# Substitutions at the interface of a minibinder and a Lentimonas protein

A tryptophan, the only one in the target, lay within a binding site of helices and loops rich in small, polar and basic residues. The target was an unannotated protein from an unclassified Lentimonas, or possibly one domain of it, and the binder was a 92-residue minibinder. Nothing was tested in the laboratory; all structures and effects on binding were computed.

Target sequence: MSSASTYKTTTAPHRRSTPKPKEFTPTAANIQALREALSLSKAAFAREVGVSPASINNWEKKTGTLNIHPDSLKKLKRLYESKEQ

Starting binder: SPAAIILSMNFPPKAAKVIDTVLDLIDEVEKFVAGGEENPPPEGSEDTPTREQNIDLANDLKPEVKKVLSDEQAAILTSILNELISMLRANS

A model of the two together, with the target as the first chain:
């Protein structure tokens, strides 16, 4: 899911989601999906984004688009773009 | 110290992510208590955790440690998590 290739429909309960290569929207679901796709702990993901594990934990509980500092959002987008490739 | 106790233990591989997060939480709580103030930045307040968000993580880690550790190890980790919560609450 997360790659440019088409995914198979021989499903098991899904996953693997549709790619959106152009822009990452910082929602709880998208952040969690990105972290899990990278196989990172909340701590490791927080280190990549430049925040604490408690912030990642809080972000993954929220609804709607998160109000994330531009510097951290830039790092999230960088991680997302690297995973797409 | 709580970190030293954890580092002396042998964990199953499936626990690695949870333990990584517990160790970083310990470090964050110790900095929080020693550095004093919970002073969120003016912009992007969701980036810097509040005292309550650190408490929330500690509480959310309890079921996670129980899921990936033996009962004996999970009890030790839960005791450490409760100590962290106590430290955060006492520093209010």
């Amino acid at each position: 899911m997360s790659s440019a290739s088409t995914y198979k429909t021989t499903t098991a309960p899904h996953r693997r989601s549709t790619p959106k290569p152009k822009e990452f929207t910082p929602t709880a679901a998208n952040i969690q999906a990105l972290r899990e796709a990278l196989s990172l702990s909340k701590a490791a993901f927080a280190r990549e984004v430049g925040v604490s594990p408690a912030s990642i934990n809080n972000w993954e509980k929220k609804t709607g688009t998160l109000n994330i500092h531009p510097d951290s959002l830039k790092k999230l987008k960088r991680l997302y773009e690297s995973k797409e490739q | 110290s709580p970190a030293a106790i954890i580092l002396s233990m042998n964990f199953p591989p499936k626990a690695a992510k949870v333990i990584d997060t517990v160790l970083d939480l310990i470090d964050e709580v110790e900095k929080f208590v020693a550095g004093g103030e919970e002073n969120p930045p003016p912009e992007g307040s969701e980036d810097t955790p509040t005292r309550e968000q650190n408490i929330d993580l500690a509480n959310d880690l309890k079921p996670e440690v129980k899921k990936v550790l033996s009962d004996e190890q999970a009890a030790i980790l839960t005791s450490i998590l409760n100590e962290l919560i106590s430290m955060l609450r006492a520093n209010s």

Each trial made one substitution in the current lead, the best design up to that point.

## Binder helix 3

Trial 1 made L57R, replacing a leucine that rested against target P53, A54 and N57. Next to the current lead, the variant was predicted to bind far worse. It could not be placed reliably on the target, so its contacts were unknown. A long, charged side chain probably suited this patch of proline and alanine less well than leucine did.

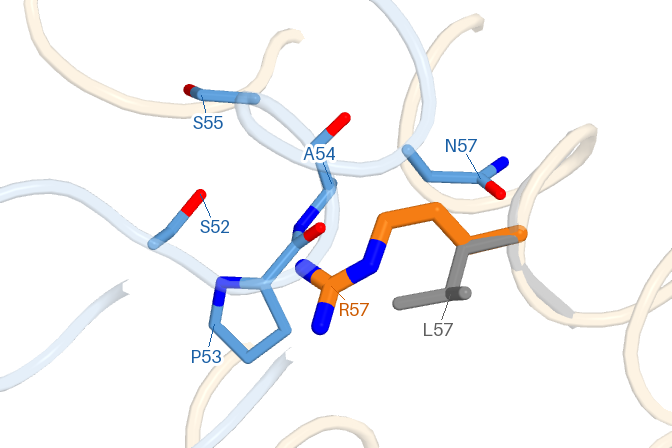
L57R overlaid on the earlier pose near target P53, A54 and N57, with the old side chain gray, the new one orange and target residues blue. In every panel, a dashed line is a polar contact in that particular model; only those that persist from model to model count as bonds in the text.

Trial 2 introduced Q53D, where the glutamine lay against target N58. Predicted binding came out stronger than for the current lead, and the substitution was carried forward. Aspartate touched the same asparagine, so the contacts did not explain the gain, although a negative charge may have suited this basic target.

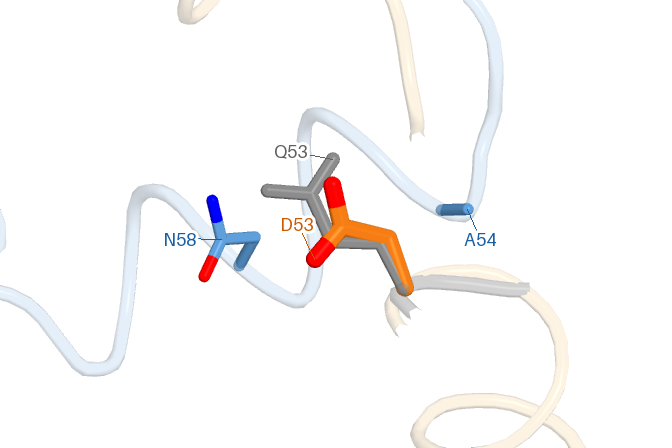
Q53D beside target A54 and N58.

In trial 3, D60Q replaced an aspartate that hydrogen-bonded to target N57 and formed a salt bridge with target K61. The resulting binder was expected to grip far less firmly than the current lead. Glutamine hydrogen-bonded to both residues, and binder D56 took up a salt bridge with K61, but binder T21 lost its bond to the backbone of target A43. The new ion pair apparently could not stand in for a charge at position 60.

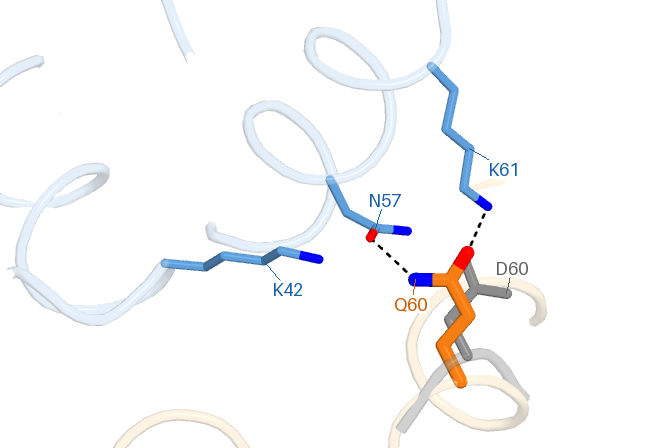
D60Q with target K42, N57 and K61.

## The binder loop and its flanking helices

Trial 4 made P49S at a loop proline that sat against target S52 and A54. The variant was modelled as binding worse than the current lead. Serine kept the A54 contact and added hydrogen bonds to target S52 and, through its backbone, target S55. Proline's rigidity and nonpolar ring may have been worth more than these bonds, which must compete with water.

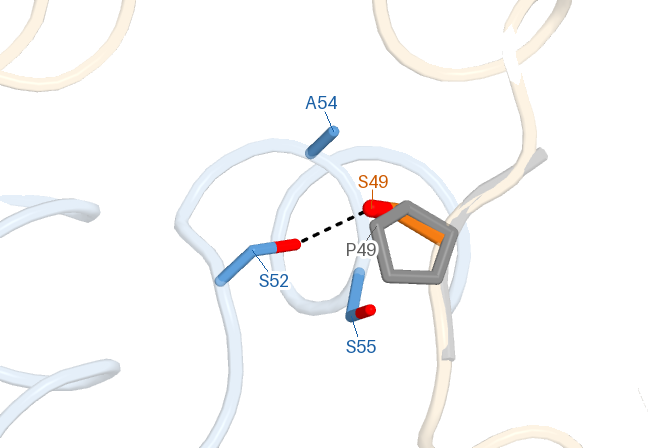
P49S with target S52, A54 and S55.

Trial 5 placed D20L in helix 2, where the aspartate hydrogen-bonded to target S41 and paired with the charge of target R47. Computed binding came out far weaker than for the current lead. Leucine only grazed target S41 and A43; binder D24 gained contact with target P53, while binder T21 lost its bond to A43. The likely cause was that leucine could satisfy neither polar partner.

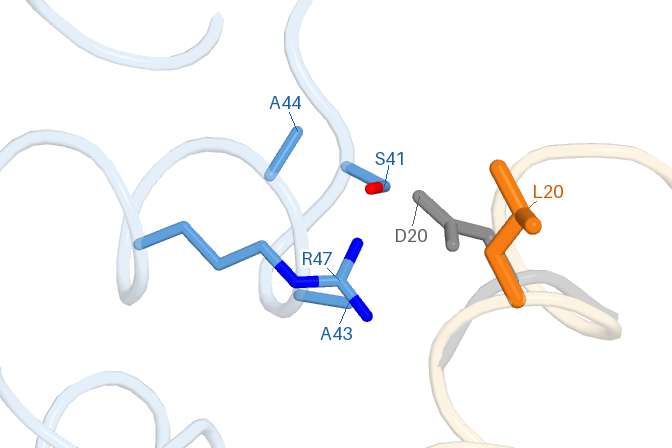
D20L with target S41, A43, A44 and R47.

Trial 6 tested D47Q in the loop. The aspartate lay against target V51 and H69, hydrogen-bonded to target S72 and the H69 backbone, and used its own backbone to bond to target S55. The substitution yielded a binder predicted to hold far less firmly than the current lead. Glutamine kept all of these except the bond to the H69 backbone, but neighbouring binder E46 lost its packing against target K62 and a bond to the target N67 backbone. A longer, neutral side chain seemed to disturb the seating of the loop.

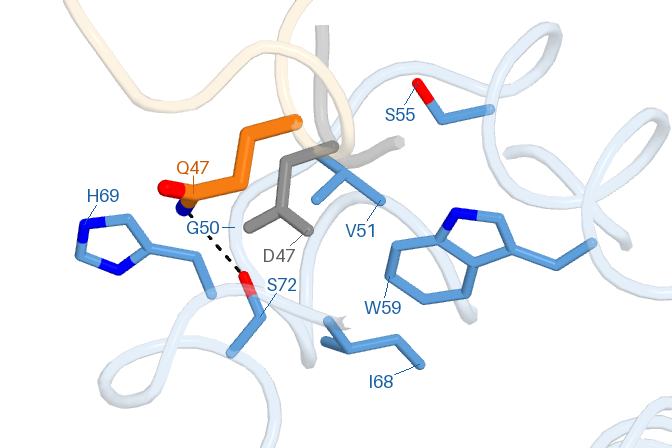
D47Q among target V51, S55, W59, H69 and S72.

In trial 7, L57S replaced the helix 3 leucine that contacted target P53, A54 and N57. Against the current lead, the variant was predicted to bind far worse, and no dependable model of the complex emerged. Since both serine and arginine had fared badly, the position probably needed nonpolar bulk.

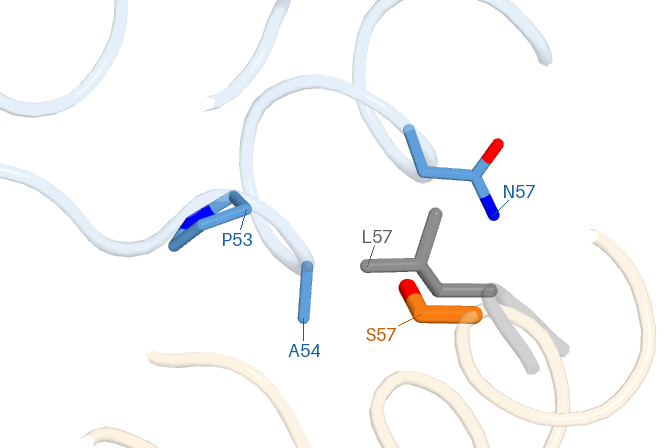
L57S with target P53, A54 and N57.

Trial 8 made D53I, exchanging the aspartate introduced beside target N58. Predicted binding came out far weaker than for the current lead, and the binder's placement was too uncertain to assign contacts. With aspartate ahead of glutamine and isoleucine well behind aspartate, the position appeared to prefer a polar, ideally acidic, residue.

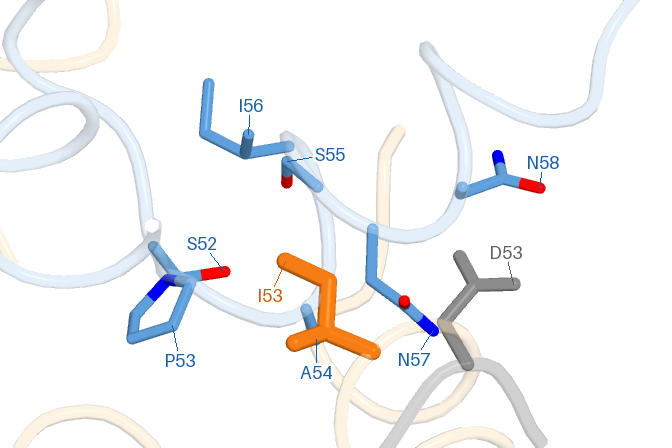
D53I overlaid on the earlier pose, with target residues S52 through N58.

Trial 9 introduced K17P in helix 2, where the lysine lay along target L40 and S41. The resulting binder was expected to grip far less firmly than the current lead. Proline made only glancing contact with S41. Besides having less reach, it lacks a backbone amide hydrogen and may have distorted the helix.

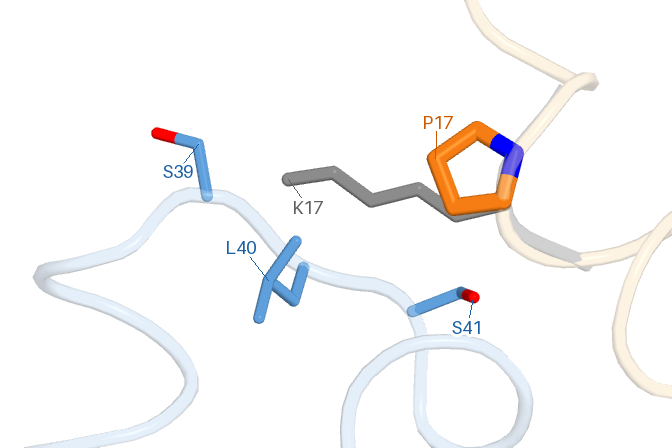
K17P with target S39, L40 and S41.

## The binder segment between helices 2 and 3

Trial 10 made S45Y at a loop serine that only brushed target N67. Next to the current lead, the variant was predicted to bind better, and it became the lead, carrying both Q53D and S45Y. Tyrosine lay across target N67, I68, H69 and P70. Its broad ring probably covered a stretch of target loop that serine was too small to reach.

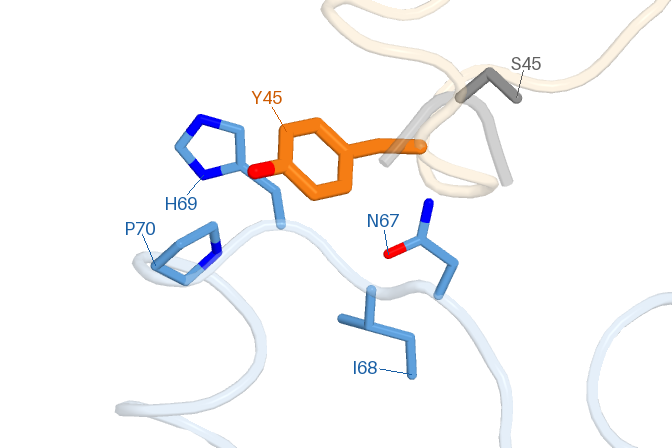
S45Y with target N67, I68, H69 and P70.

In trial 11, E37L replaced a loop glutamate that had no persistent contact with the target. Computed binding came out about equal to that of the current lead, and the substitution was not kept. Leucine found no lasting partner either, consistent with a position outside the interface.

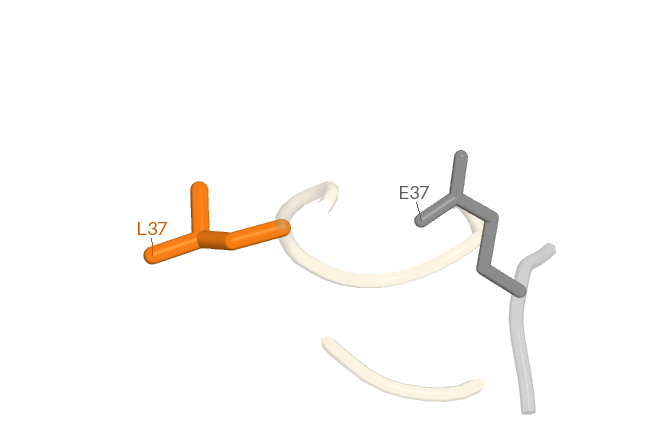
E37L with the earlier binder overlaid on the new pose and no target residue near enough to draw.

## Binder helix 2

Trial 12 made K17A, at the lysine that in this lead ran along target S39, L40 and S41. This yielded a binder predicted to hold less firmly than the current lead. Alanine reached only S41. Binder D24 gained contact with target P53, and binder T21 lost its bond to target A43, suggesting that the long side chain had helped to position the helix.

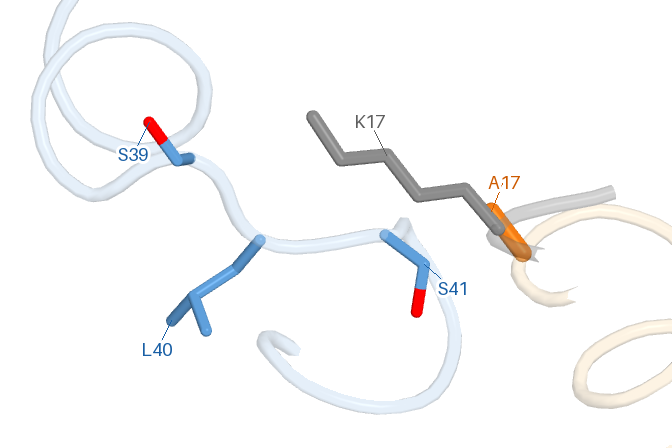
K17A with target S39, L40 and S41.

Trial 13 tested K17S at the same lysine, with its contacts to target S39 through S41. The variant was modelled as binding far worse than the current lead. Serine also touched only S41, and the bond from binder T21 was again lost. The contacts did not explain why the penalty exceeded that of alanine, although serine's lower helix propensity may have contributed.

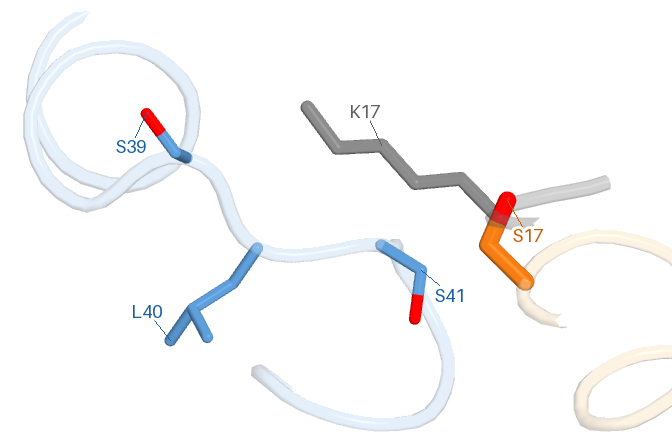
K17S with target S39, L40 and S41.

In trial 14, K17R exchanged the lysine lying along target S39 through S41 for another long, basic residue. Predicted binding came out far weaker than for the current lead. Arginine touched S41 and hydrogen-bonded to the S39 backbone, but the contact with target L40 disappeared, as did the bond from binder T21. Length and charge were evidently insufficient. No replacement tried here reached L40, which pointed to the particular fit of lysine's slender chain.

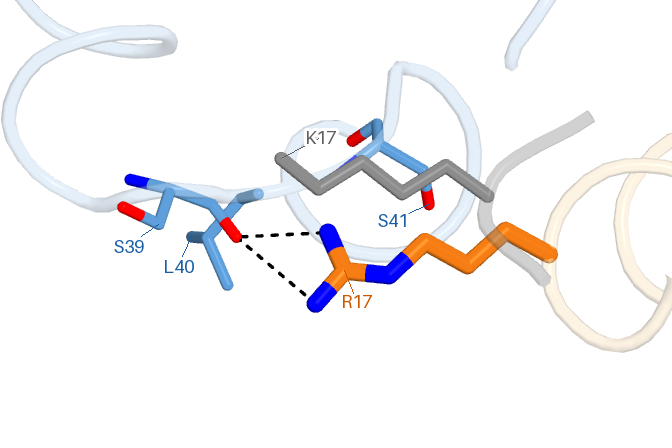
K17R with target S39, L40 and S41.

Trial 15 introduced T21M, replacing the threonine that hydrogen-bonded to the backbone of target A43. The resulting binder was expected to grip far less firmly than the current lead. Methionine pressed against target K42, A43 and P53 without making that bond. Binder K17 lost contact with target L40, binder D20 lost its bond to target S41, and binder D24 left target A43. The larger side chain probably wedged the helix away from its partners.

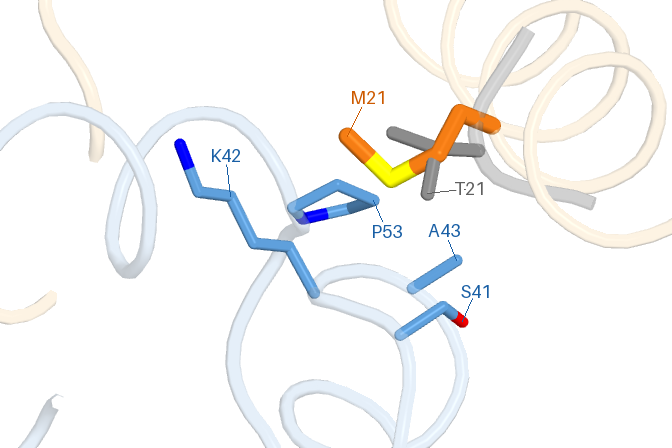
T21M with target S41, K42, A43 and P53.

## The binder loop near target W59

Trial 16 made E46S. The glutamate lay against target K62 and formed a salt bridge with it, its backbone hydrogen-bonded to target W59, and both its backbone and side chain bonded to the backbone of target N67. Next to the current lead, the variant was predicted to bind about equally well, and it was not adopted. Serine lost the K62 contacts but preserved the hydrogen bonds and added one to W59. Either that bond compensated, or the salt bridge had contributed little.

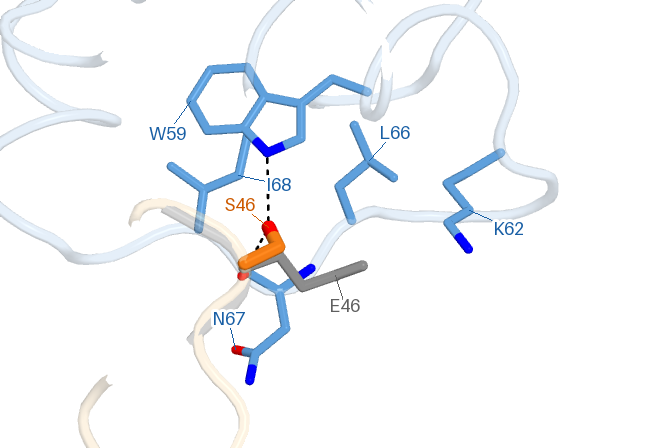
E46S with target W59, K62 and N67.

In trial 17, D47W replaced the aspartate that engaged target V51, S55, H69 and S72. Computed binding came out far weaker than for the current lead. Tryptophan retained only the backbone bond to S55, and binder E46 lost its bond to target W59 and its side-chain bond to target N67. Together with D47Q, this suggested a tight polar niche suited to a short, acidic side chain.

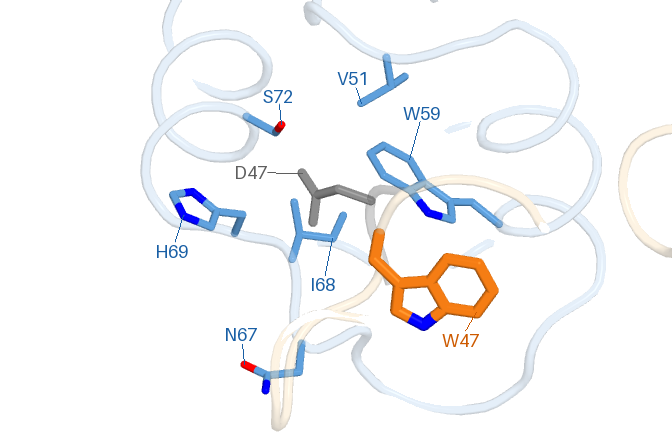
D47W among target V51, W59, N67, H69 and S72.

## The interface as a whole

The best design came from trial 10 and carried Q53D and S45Y. It was predicted to bind far better than the starting binder, and its interface was modelled with confidence.

Final binder: SPAAIILSMNFPPKAAKVIDTVLDLIDEVEKFVAGGEENPPPEGYEDTPTREDNIDLANDLKPEVKKVLSDEQAAILTSILNELISMLRANS

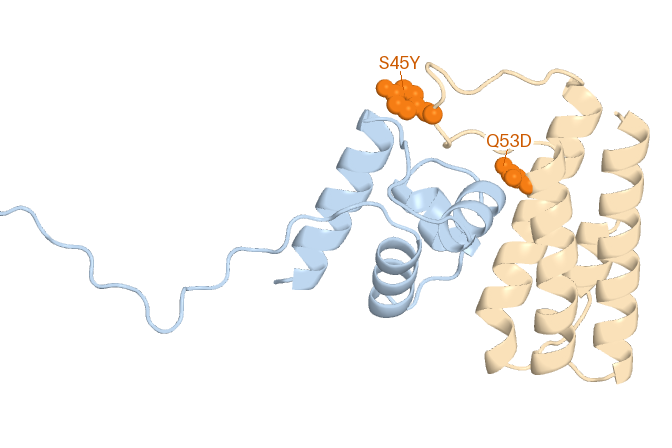
The final complex, with the target pale blue, the binder pale orange and the side chains changed by Q53D and S45Y as orange spheres.

On binder helix 2, the predictions favored lysine at 17 along target S39 through S41, aspartate at 20 for target S41 and R47, and a compact, hydrogen-bonding threonine at 21 for the target A43 backbone. On helix 3, they favored aspartate at 53 beside target N58, a nonpolar leucine at 57 over target P53 and A54, and aspartate at 60 facing target K61.

In the binder loop, they favored tyrosine at 45 across target N67 through P70, a short acid at 47 for target H69 and S72, and proline at 49. Position 46 accepted glutamate or serine, both hydrogen-bonded to target W59 and N67, and position 37 tolerated leucine. The predictions argued against neutralizing the aspartates at 20, 47, 53 and 60, enlarging residue 21 or 47, making residue 57 polar, or replacing binder K17, even with arginine.